Mutating an antibody Fv against the VV1_0825 MPN domain

The target is the MPN domain of the UPF0758 protein VV1_0825 from Vibrio vulnificus.

Target sequence: ALTSPQHTKLYLSSMLRDRHREAFYVLFLDNQNRVIKDEVMFEGTIDAASVYPREVVKRALHYNAAALILAHNHPSGVAEPSQADRRITRRLSDALGLVDIRVLDHFVVGDGEVVSFAERGWI

Starting Fv, numbered sequentially along each chain: VH: QVQLVQSGAEVKKPGASVKVSCKGSGYDFSISLIHWVRQAPGQRLEWIGEILVIVDYEKYNQKFKGRVTLTVDISASTAYMELSSLRSEDTAVYYCARAGPKPDKPFPIWGQGTLVTVSS VL: DVVMTQSPLSLPVTPGEPASISCRSSQSVLYSKGINRLNWYLQKPGQSPQLLIYGASNRASGVPDRFSGSGSGTDFTLKISRVEAEDVGVYYCMQSLQPPYTFGQGTKVEIK

Backbone model:
Amino acid sequence: ALTSPQHTKLYLSSMLRDRHREAFYVLFLDNQNRVIKDEVMFEGTIDAASVYPREVVKRALHYNAAALILAHNHPSGVAEPSQADRRITRRLSDALGLVDIRVLDHFVVGDGEVVSFAERGWI
Amino acid sequence: QVQLVQSGAEVKKPGASVKVSCKGSGYDFSISLIHWVRQAPGQRLEWIGEILVIVDYEKYNQKFKGRVTLTVDISASTAYMELSSLRSEDTAVYYCARAGPKPDKPFPIWGQGTLVTVSS
Amino acid sequence: DVVMTQSPLSLPVTPGEPASISCRSSQSVLYSKGINRLNWYLQKPGQSPQLLIYGASNRASGVPDRFSGSGSGTDFTLKISRVEAEDVGVYYCMQSLQPPYTFGQGTKVEIK
């Protein structure tokens, strides 16, 4: 179970750090913020053309999720989020918000560090 | 600017069906939650149902379940409401309205309304 | 279903005077963290409803500051500090917490 932001960062680093390609990972949560399911949803260069809000919304509804945590890795090792990462996050947050599903955070996993959108005040 | 434009008034006989269209413009139609609401003469507003455009997911007021079908045509940026087995008490103005992602769940944008008259 | 009850149902006012409309829900419309899913609409004669207040107290874009909303849980109030001729119409409260979403009976505001 993920009990703190620090535990979440460690878990996501273990899942994503060593990947050679970008992967977009989603944690689906219930209304008590317990993980129902986690999975890699998209692989390859993560941008507006490769992340499909329709598929994320479908999956969230299938699992009856109340909230999501998003994550992806940068194979370069640099965890700083791009403008594309910010735009995708906003678009997903808007789409999920239509059905009362909150995006709680988005983590970007680099080599040895993890950046949180929530800690940056972007969420 | 965001607009919803509905199809024109209809006169129907009892037992027929009616299909009202609601064309959206000025926003990303694929990220929309479209509601349908009606108002019979002298009566309060009554929610019929909603459709989430991006995944074609619907909820209906149980009062209308079995008689109402909500659909979308994303390529035409148009939502539709079809009401079957019409009765005289279905005479009303039918509205579409768009909700956004705000957690307060307002309906800030409404179509102009479509009068449907059911008479024998 | 959540029943929404408005009072008064008819409200004749003199221009320039305040007006107040009450809305009571049969169960709480509080969503989370102080967010009440209680909205107010004005339907002017011959027009579609227009959003005035959302989340119990937030004015929608373009709505004059003479309109204000208050309340939480089950009891809500819409106030117009100084009624103008253009404010004539029927005011509805609406809950958007629990499908089916439901409206009050309406309050007809008219100039006497």

All structures and outcomes here are computed rather than measured, so real binding may differ.

Trial 1. Would heavy-chain I54F and A99R give a better predicted binder than the starting design?

Result: No, a far worse one. Heavy-chain I54 originally rests against target P53 and R54, with a backbone hydrogen bond to R54, while heavy-chain A99 grazes target L98. The mutant cannot be placed reliably on the target. Either larger side chain may be hard to accommodate, and neither is kept.

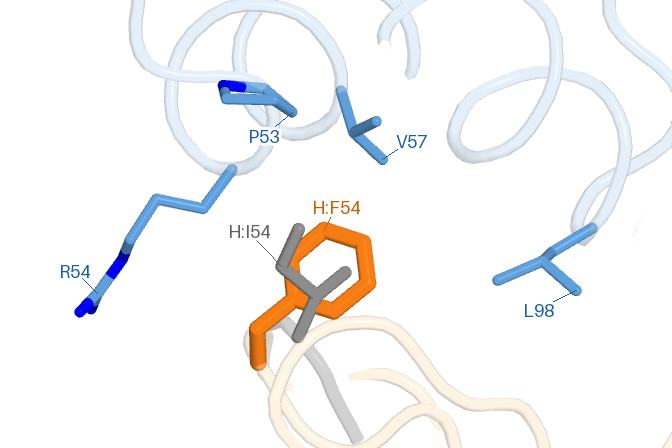
Heavy-chain I54F with target P53, R54, V57 and L98, with the old side chain gray, the new one orange and target residues blue. Each close-up shows one of several predicted models, with close polar atoms joined by dashes; the text counts only contacts that most of the models share.

Trial 2. Is the variant with heavy-chain I54F and V55A predicted to bind more tightly or more loosely than the start?

Result: More loosely. Heavy-chain F54 lies against target R54 and V57, without the P53 contact or the backbone hydrogen bond. Heavy-chain V55 covers target R54, V57 and K58, whereas alanine only brushes L61. The pair probably fits this helix less closely, and the starting design stays.

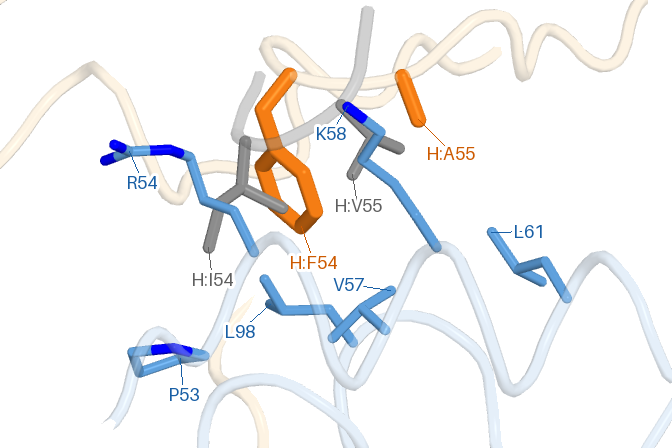
Heavy-chain I54F and V55A with target P53, R54, V57, K58 and L61.

Trial 3. After heavy-chain A99T and G100P, does predicted binding go down?

Result: No, it goes up. Both positions only skim target L98, before and after. Elsewhere, heavy-chain S30 gains a hydrogen bond to target R91, heavy-chain I54 reaches target V57, and light-chain Y31 meets target D100, although heavy-chain P101 leaves target G97. Proline restricts the backbone much more than glycine, so the benefit may come through loop shape, but neither mutation is tested alone. Both are carried forward.

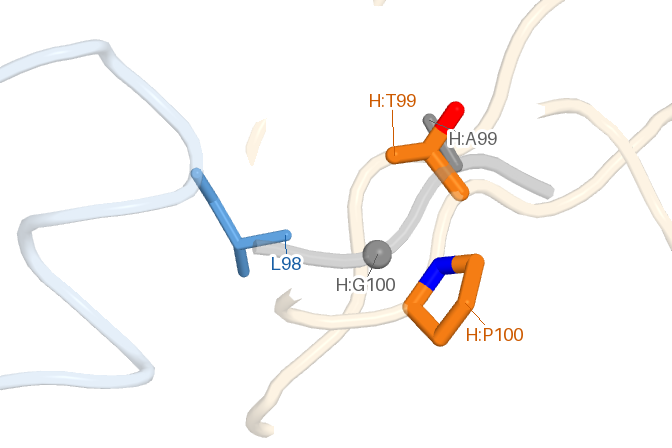
Heavy-chain A99T and G100P with target L98.

Trial 4. Would heavy-chain P100W and P101R be expected to improve on the best design so far?

Result: No, they give a worse predicted binder. Tryptophan, like proline, hardly engages target L98. Heavy-chain R101 forms a salt bridge with target D94, but gives up proline's contact with L98 and approaches the positive target R90. Heavy-chain D28 and S30 also lose target R91, and heavy-chain I31 loses target A95. The new bridge apparently cannot repay these costs.

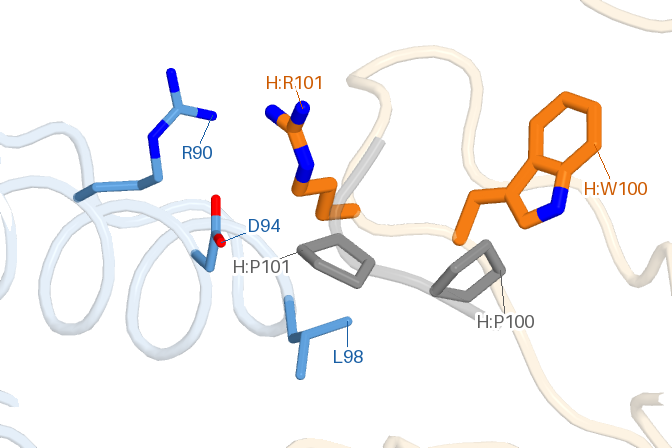
Heavy-chain P100W and P101R with target R90, D94 and L98.

Trial 5. Do heavy-chain L52V and T99W make modelled binding tighter or looser than in the best design so far?

Result: Far looser. Heavy-chain L52 normally sits against the hydrophobic target residues L98 and V99, and heavy-chain T99 lies at the edge of L98. No dependable binding arrangement emerges for the mutant. Valine may be too short for that patch, tryptophan too bulky for the base of its loop, or both.

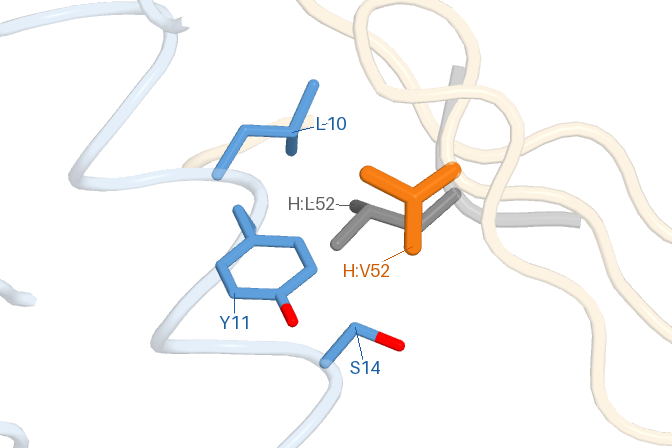
Heavy-chain L52V, with the old binder laid onto the new pose and target L10, Y11 and S14 drawn.

Trial 6. Does predicted binding fall after heavy-chain S30E?

Result: No, it rises. Serine's hydrogen bond to target R91 becomes a salt bridge from glutamate, alongside the one from heavy-chain D28. No other contact changes, so a negative charge within reach of this arginine is the likely explanation. S30E joins A99T and G100P in the best design so far.

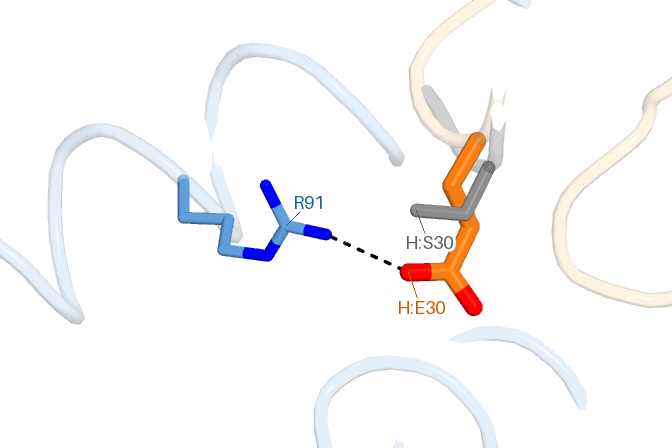
Heavy-chain S30E with target R91.

Trial 7. Would heavy-chain Y57F and F107L make a better predicted binder?

Result: No, a worse one. Heavy-chain position 57 keeps its ring against target L61 without the hydroxyl, and position 107 has no stable target contact in either form. Heavy-chain I31 loses its contact with target A95. The effect may be indirect, since contacts at the mutated sites do not explain it.

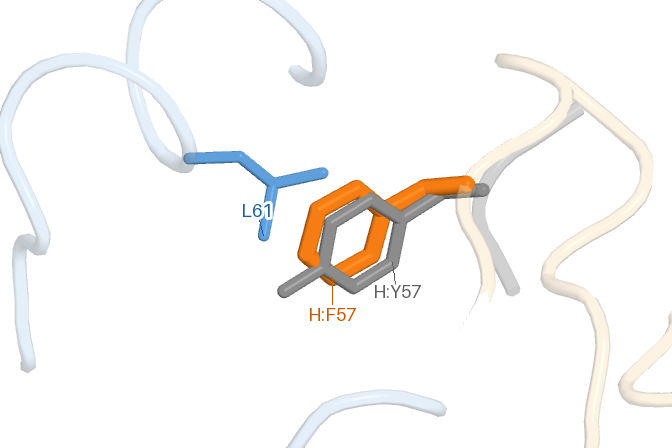
Heavy-chain Y57F with target L61.

Trial 8. Compared with the best design so far, is binding expected to be tighter or looser with heavy-chain E30D and I31Q?

Result: Much looser. The shorter aspartate pairs with target R54 instead of R91. Heavy-chain I31 lies along target R91, D94 and A95, but the polar glutamine only grazes R91 and L98. Heavy-chain D28 loses its salt bridge too, and heavy-chain I54 loses target P53 and the hydrogen bond to R54. New contacts with target L61, L98 and V99 seem insufficient to compensate.

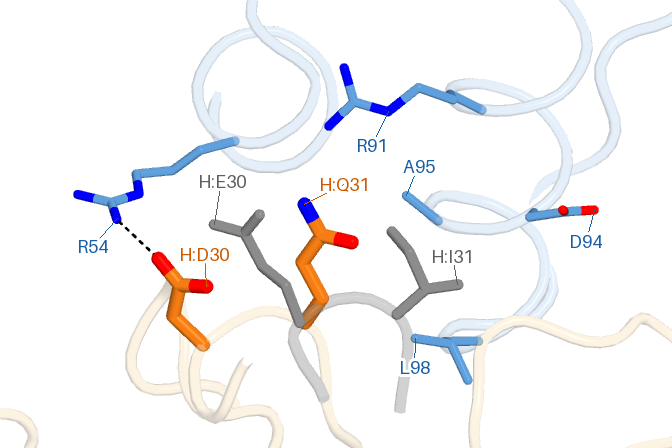
Heavy-chain E30D and I31Q with target R54, R91, D94, A95 and L98.

Trial 9. After heavy-chain E30T and K105Y, does computed binding weaken?

Result: Yes, it weakens. Threonine offers target R91 a hydrogen bond in place of a salt bridge. Heavy-chain K105 pairs with target D100 in the best design so far, while the uncharged tyrosine finds no lasting partner. Heavy-chain D28 and I31 also let go of target R91. Lost charge pairing is a plausible cause.

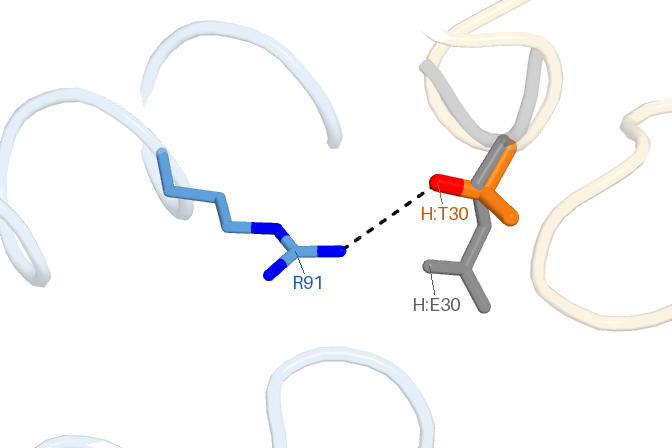
Heavy-chain E30T with target R91.

Trial 10. Would heavy-chain E30D and T99I yield a better binder in the prediction?

Result: No, a far worse one. Before the change, heavy-chain E30 bridges to target R91 and heavy-chain T99 lightly touches target L98. Afterward, the complex is too uncertain for contacts to be read. A shorter acid and a larger residue at the loop base could each contribute.

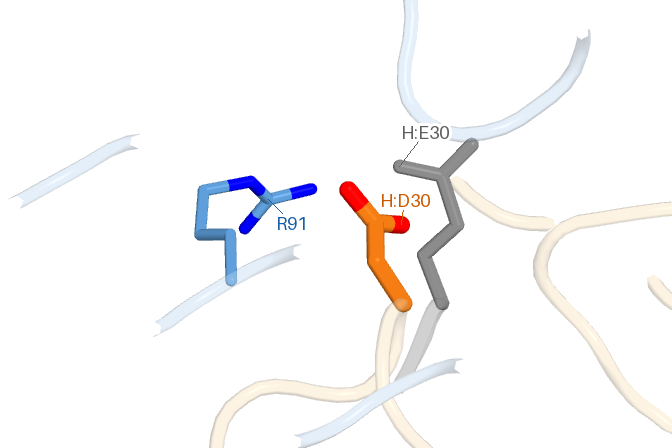
Heavy-chain E30D with target R91.

Trial 11. Is the variant with heavy-chain Y57F and P101N modelled as a tighter or a looser binder than the best design so far?

Result: A far looser one. Heavy-chain F57 now makes only marginal contact with target L61. Asparagine stays against target D94 and adds a hydrogen bond, but lacks proline's contact with L98, and heavy-chain K105 loses its bridge to target D100. As in trial 4, a polar bond to D94 seems a poor trade for what proline provides, though both trials include another mutation.

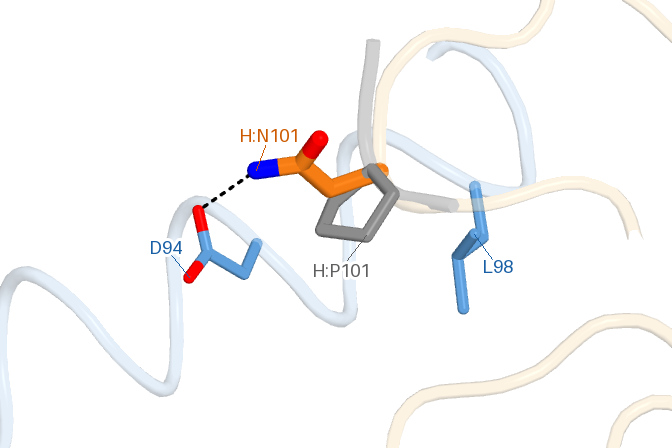
Heavy-chain P101N with target D94 and L98.

Trial 12. Does predicted binding drop with heavy-chain L33F and I54F?

Result: Yes, sharply. Heavy-chain L33 ordinarily meets target L98, while heavy-chain I54 fits against target P53, R54 and V57. With both replaced, the antibody has no trustworthy placement. Phenylalanine is also hydrophobic, which suggests that size and shape matter at one or both sites.

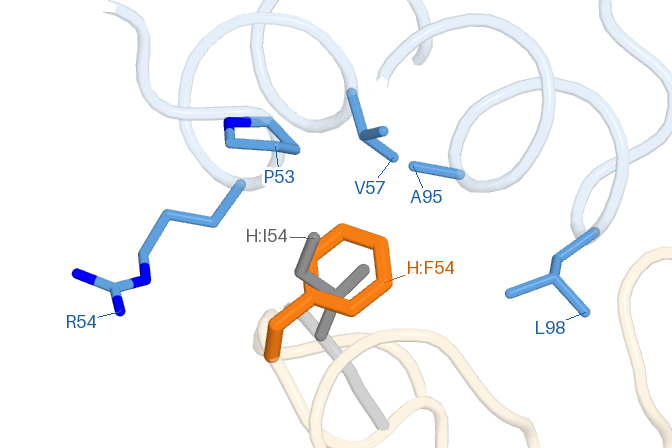
Heavy-chain I54F with target P53, R54, V57, A95 and L98.

Trial 13. Would heavy-chain D28E and K105I be expected to give a better binder?

Result: No, a much worse one. Heavy-chain E28 preserves the salt bridge to target R91, but isoleucine cannot replace lysine's bridge to target D100, and the negative heavy-chain D104 now lies near that acid. Heavy-chain I31 loses target R91, heavy-chain Y57 loses target L61, and heavy-chain I54 loses its backbone hydrogen bond. Removing the lysine looks the likelier cause, though it is not isolated.

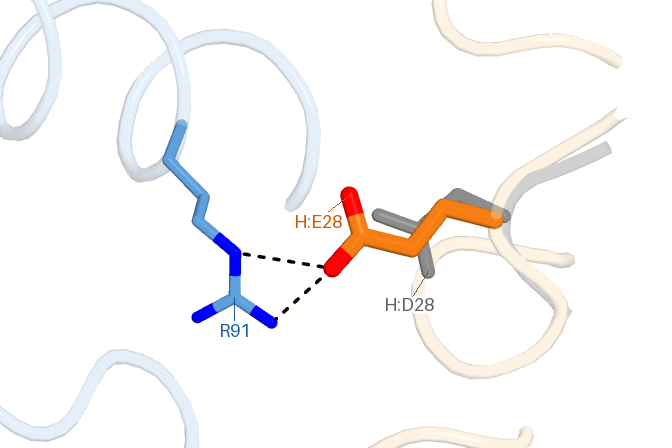
Heavy-chain D28E with target R91.

Trial 14. Do heavy-chain I31S and V55A tighten or loosen predicted binding?

Result: They loosen it. Serine only brushes target R91 and L98, where isoleucine covers R91, D94 and A95. Alanine retains target V57 but not R54 or K58. Heavy-chain E30 gains a bridge to target R54 and settles against R91, yet this apparently does not offset the surface that the smaller side chains leave uncovered.

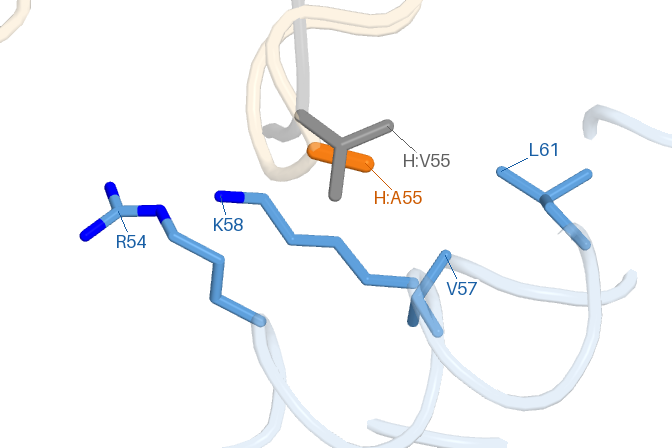
Heavy-chain V55A with target R54, V57, K58 and L61.

Trial 15. With heavy-chain E30T alone, does modelled binding go down?

Result: Yes, it does. The salt bridge to target R91 becomes a hydrogen bond, with no other contact change. Together with trial 6, this suggests that glutamate's charge and reach suit the arginine better than a short, neutral hydroxyl side chain. It also means the decline in trial 9 cannot simply be assigned to heavy-chain K105Y.

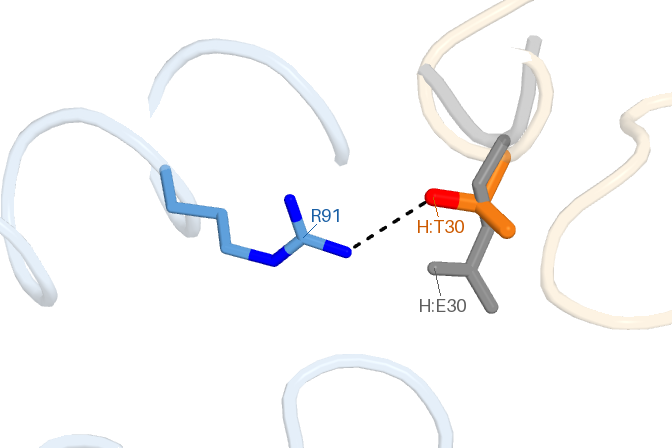
Heavy-chain E30T with target R91.

Trial 16. Would heavy-chain I31S and L33F produce a better predicted binder than the best design so far?

Result: No, a far worse one. The original side chains lie along one target helix, heavy-chain I31 against its R91, D94 and A95, and heavy-chain L33 against its L98. The variant has no convincing bound position. Both trials containing L33F end this way, whereas I31S in trial 14 does not, hinting that the ring crowds its surroundings.

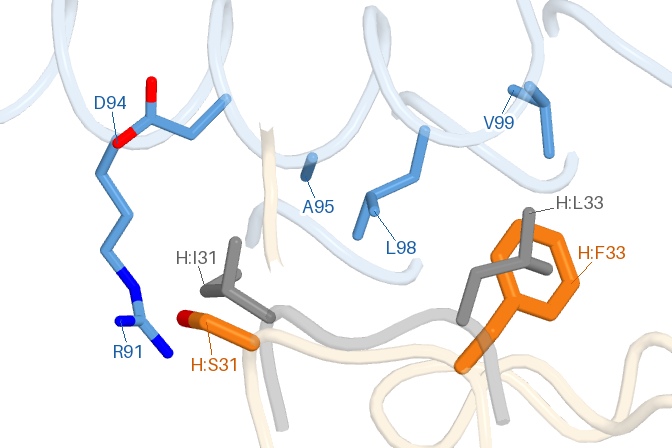
Heavy-chain I31S and L33F with target R91, D94, A95, L98 and V99.

Trial 17. Is binding predicted to be tighter or looser with light-chain Y31F and S32R?

Result: Slightly tighter. Phenylalanine keeps tyrosine's contact with target D100. Light-chain S32 has no steady partner, while the longer arginine lies against target R102. That brings like charges together, so the added contact may narrowly outweigh the repulsion, although Y31F could also contribute. Both mutations are carried forward.

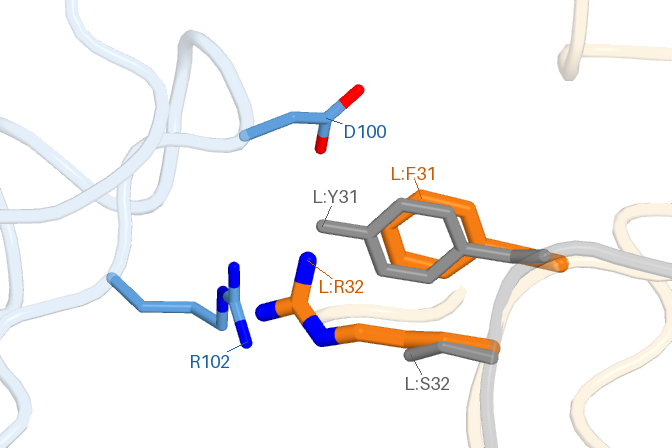
Light-chain Y31F and S32R with target D100 and R102.

Trial 18. After heavy-chain D56E and light-chain A60Y, does predicted binding decline?

Result: Probably, yes. Neither original residue holds a stable contact with the target. The glutamate just reaches target R54, and the tyrosine finds no partner. Light-chain R32 exchanges its contact with target R102 for a hydrogen bond to target N31. These small shifts offer no clear explanation, and the pair is not kept.

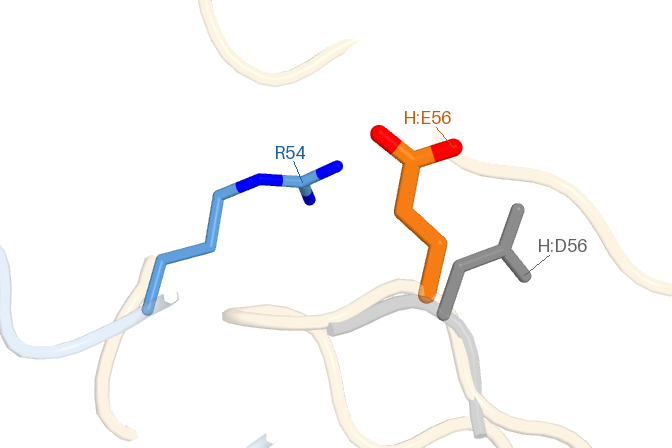
Heavy-chain D56E with target R54.

The overall best design comes from trial 17 and is predicted to bind far better than the start, with a confidently modelled interface. It carries heavy-chain S30E, A99T and G100P, and light-chain Y31F and S32R.

Final Fv: VH: QVQLVQSGAEVKKPGASVKVSCKGSGYDFEISLIHWVRQAPGQRLEWIGEILVIVDYEKYNQKFKGRVTLTVDISASTAYMELSSLRSEDTAVYYCARTPPKPDKPFPIWGQGTLVTVSS VL: DVVMTQSPLSLPVTPGEPASISCRSSQSVLFRKGINRLNWYLQKPGQSPQLLIYGASNRASGVPDRFSGSGSGTDFTLKISRVEAEDVGVYYCMQSLQPPYTFGQGTKVEIK

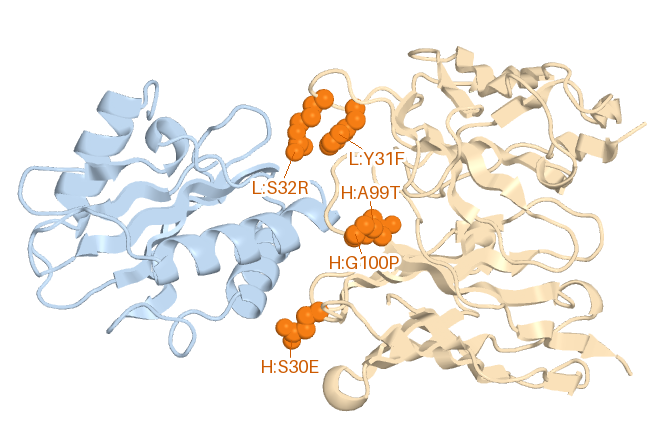
The whole final complex, with the target pale blue, the binder pale orange and side chains that differ from the start as orange spheres.

What does this target want from a binder?

The predictions favor a hydrophobic center built from medium-sized side chains. Heavy-chain I31, L33, L52 and P101 cover the target helix from R91 to V99, with L98 a shared contact. Heavy-chain I54 and V55 fit the helix bearing target P53, R54, V57 and K58, and the ring of heavy-chain Y57 meets target L61.

Around that center they favor complementary charges: heavy-chain D28 and E30 for target R91, and heavy-chain K105 and light-chain R37 for target D100. Glutamate at heavy-chain position 30 has the clearest support, because single mutations isolate it. Heavy-chain T99 and P100 are favored as a pair, perhaps for loop shape, and light-chain F31 and R32 together add a little.

The predictions disfavor variants with phenylalanine at heavy-chain position 33 or 54, residues larger than threonine at 99, polar residues at 31, alanine at 55, or replacements for heavy-chain P101 and K105. These warnings all come from paired mutations, so individual blame is uncertain. A new salt bridge or hydrogen bond does not appear to help when existing close contacts are lost along the way.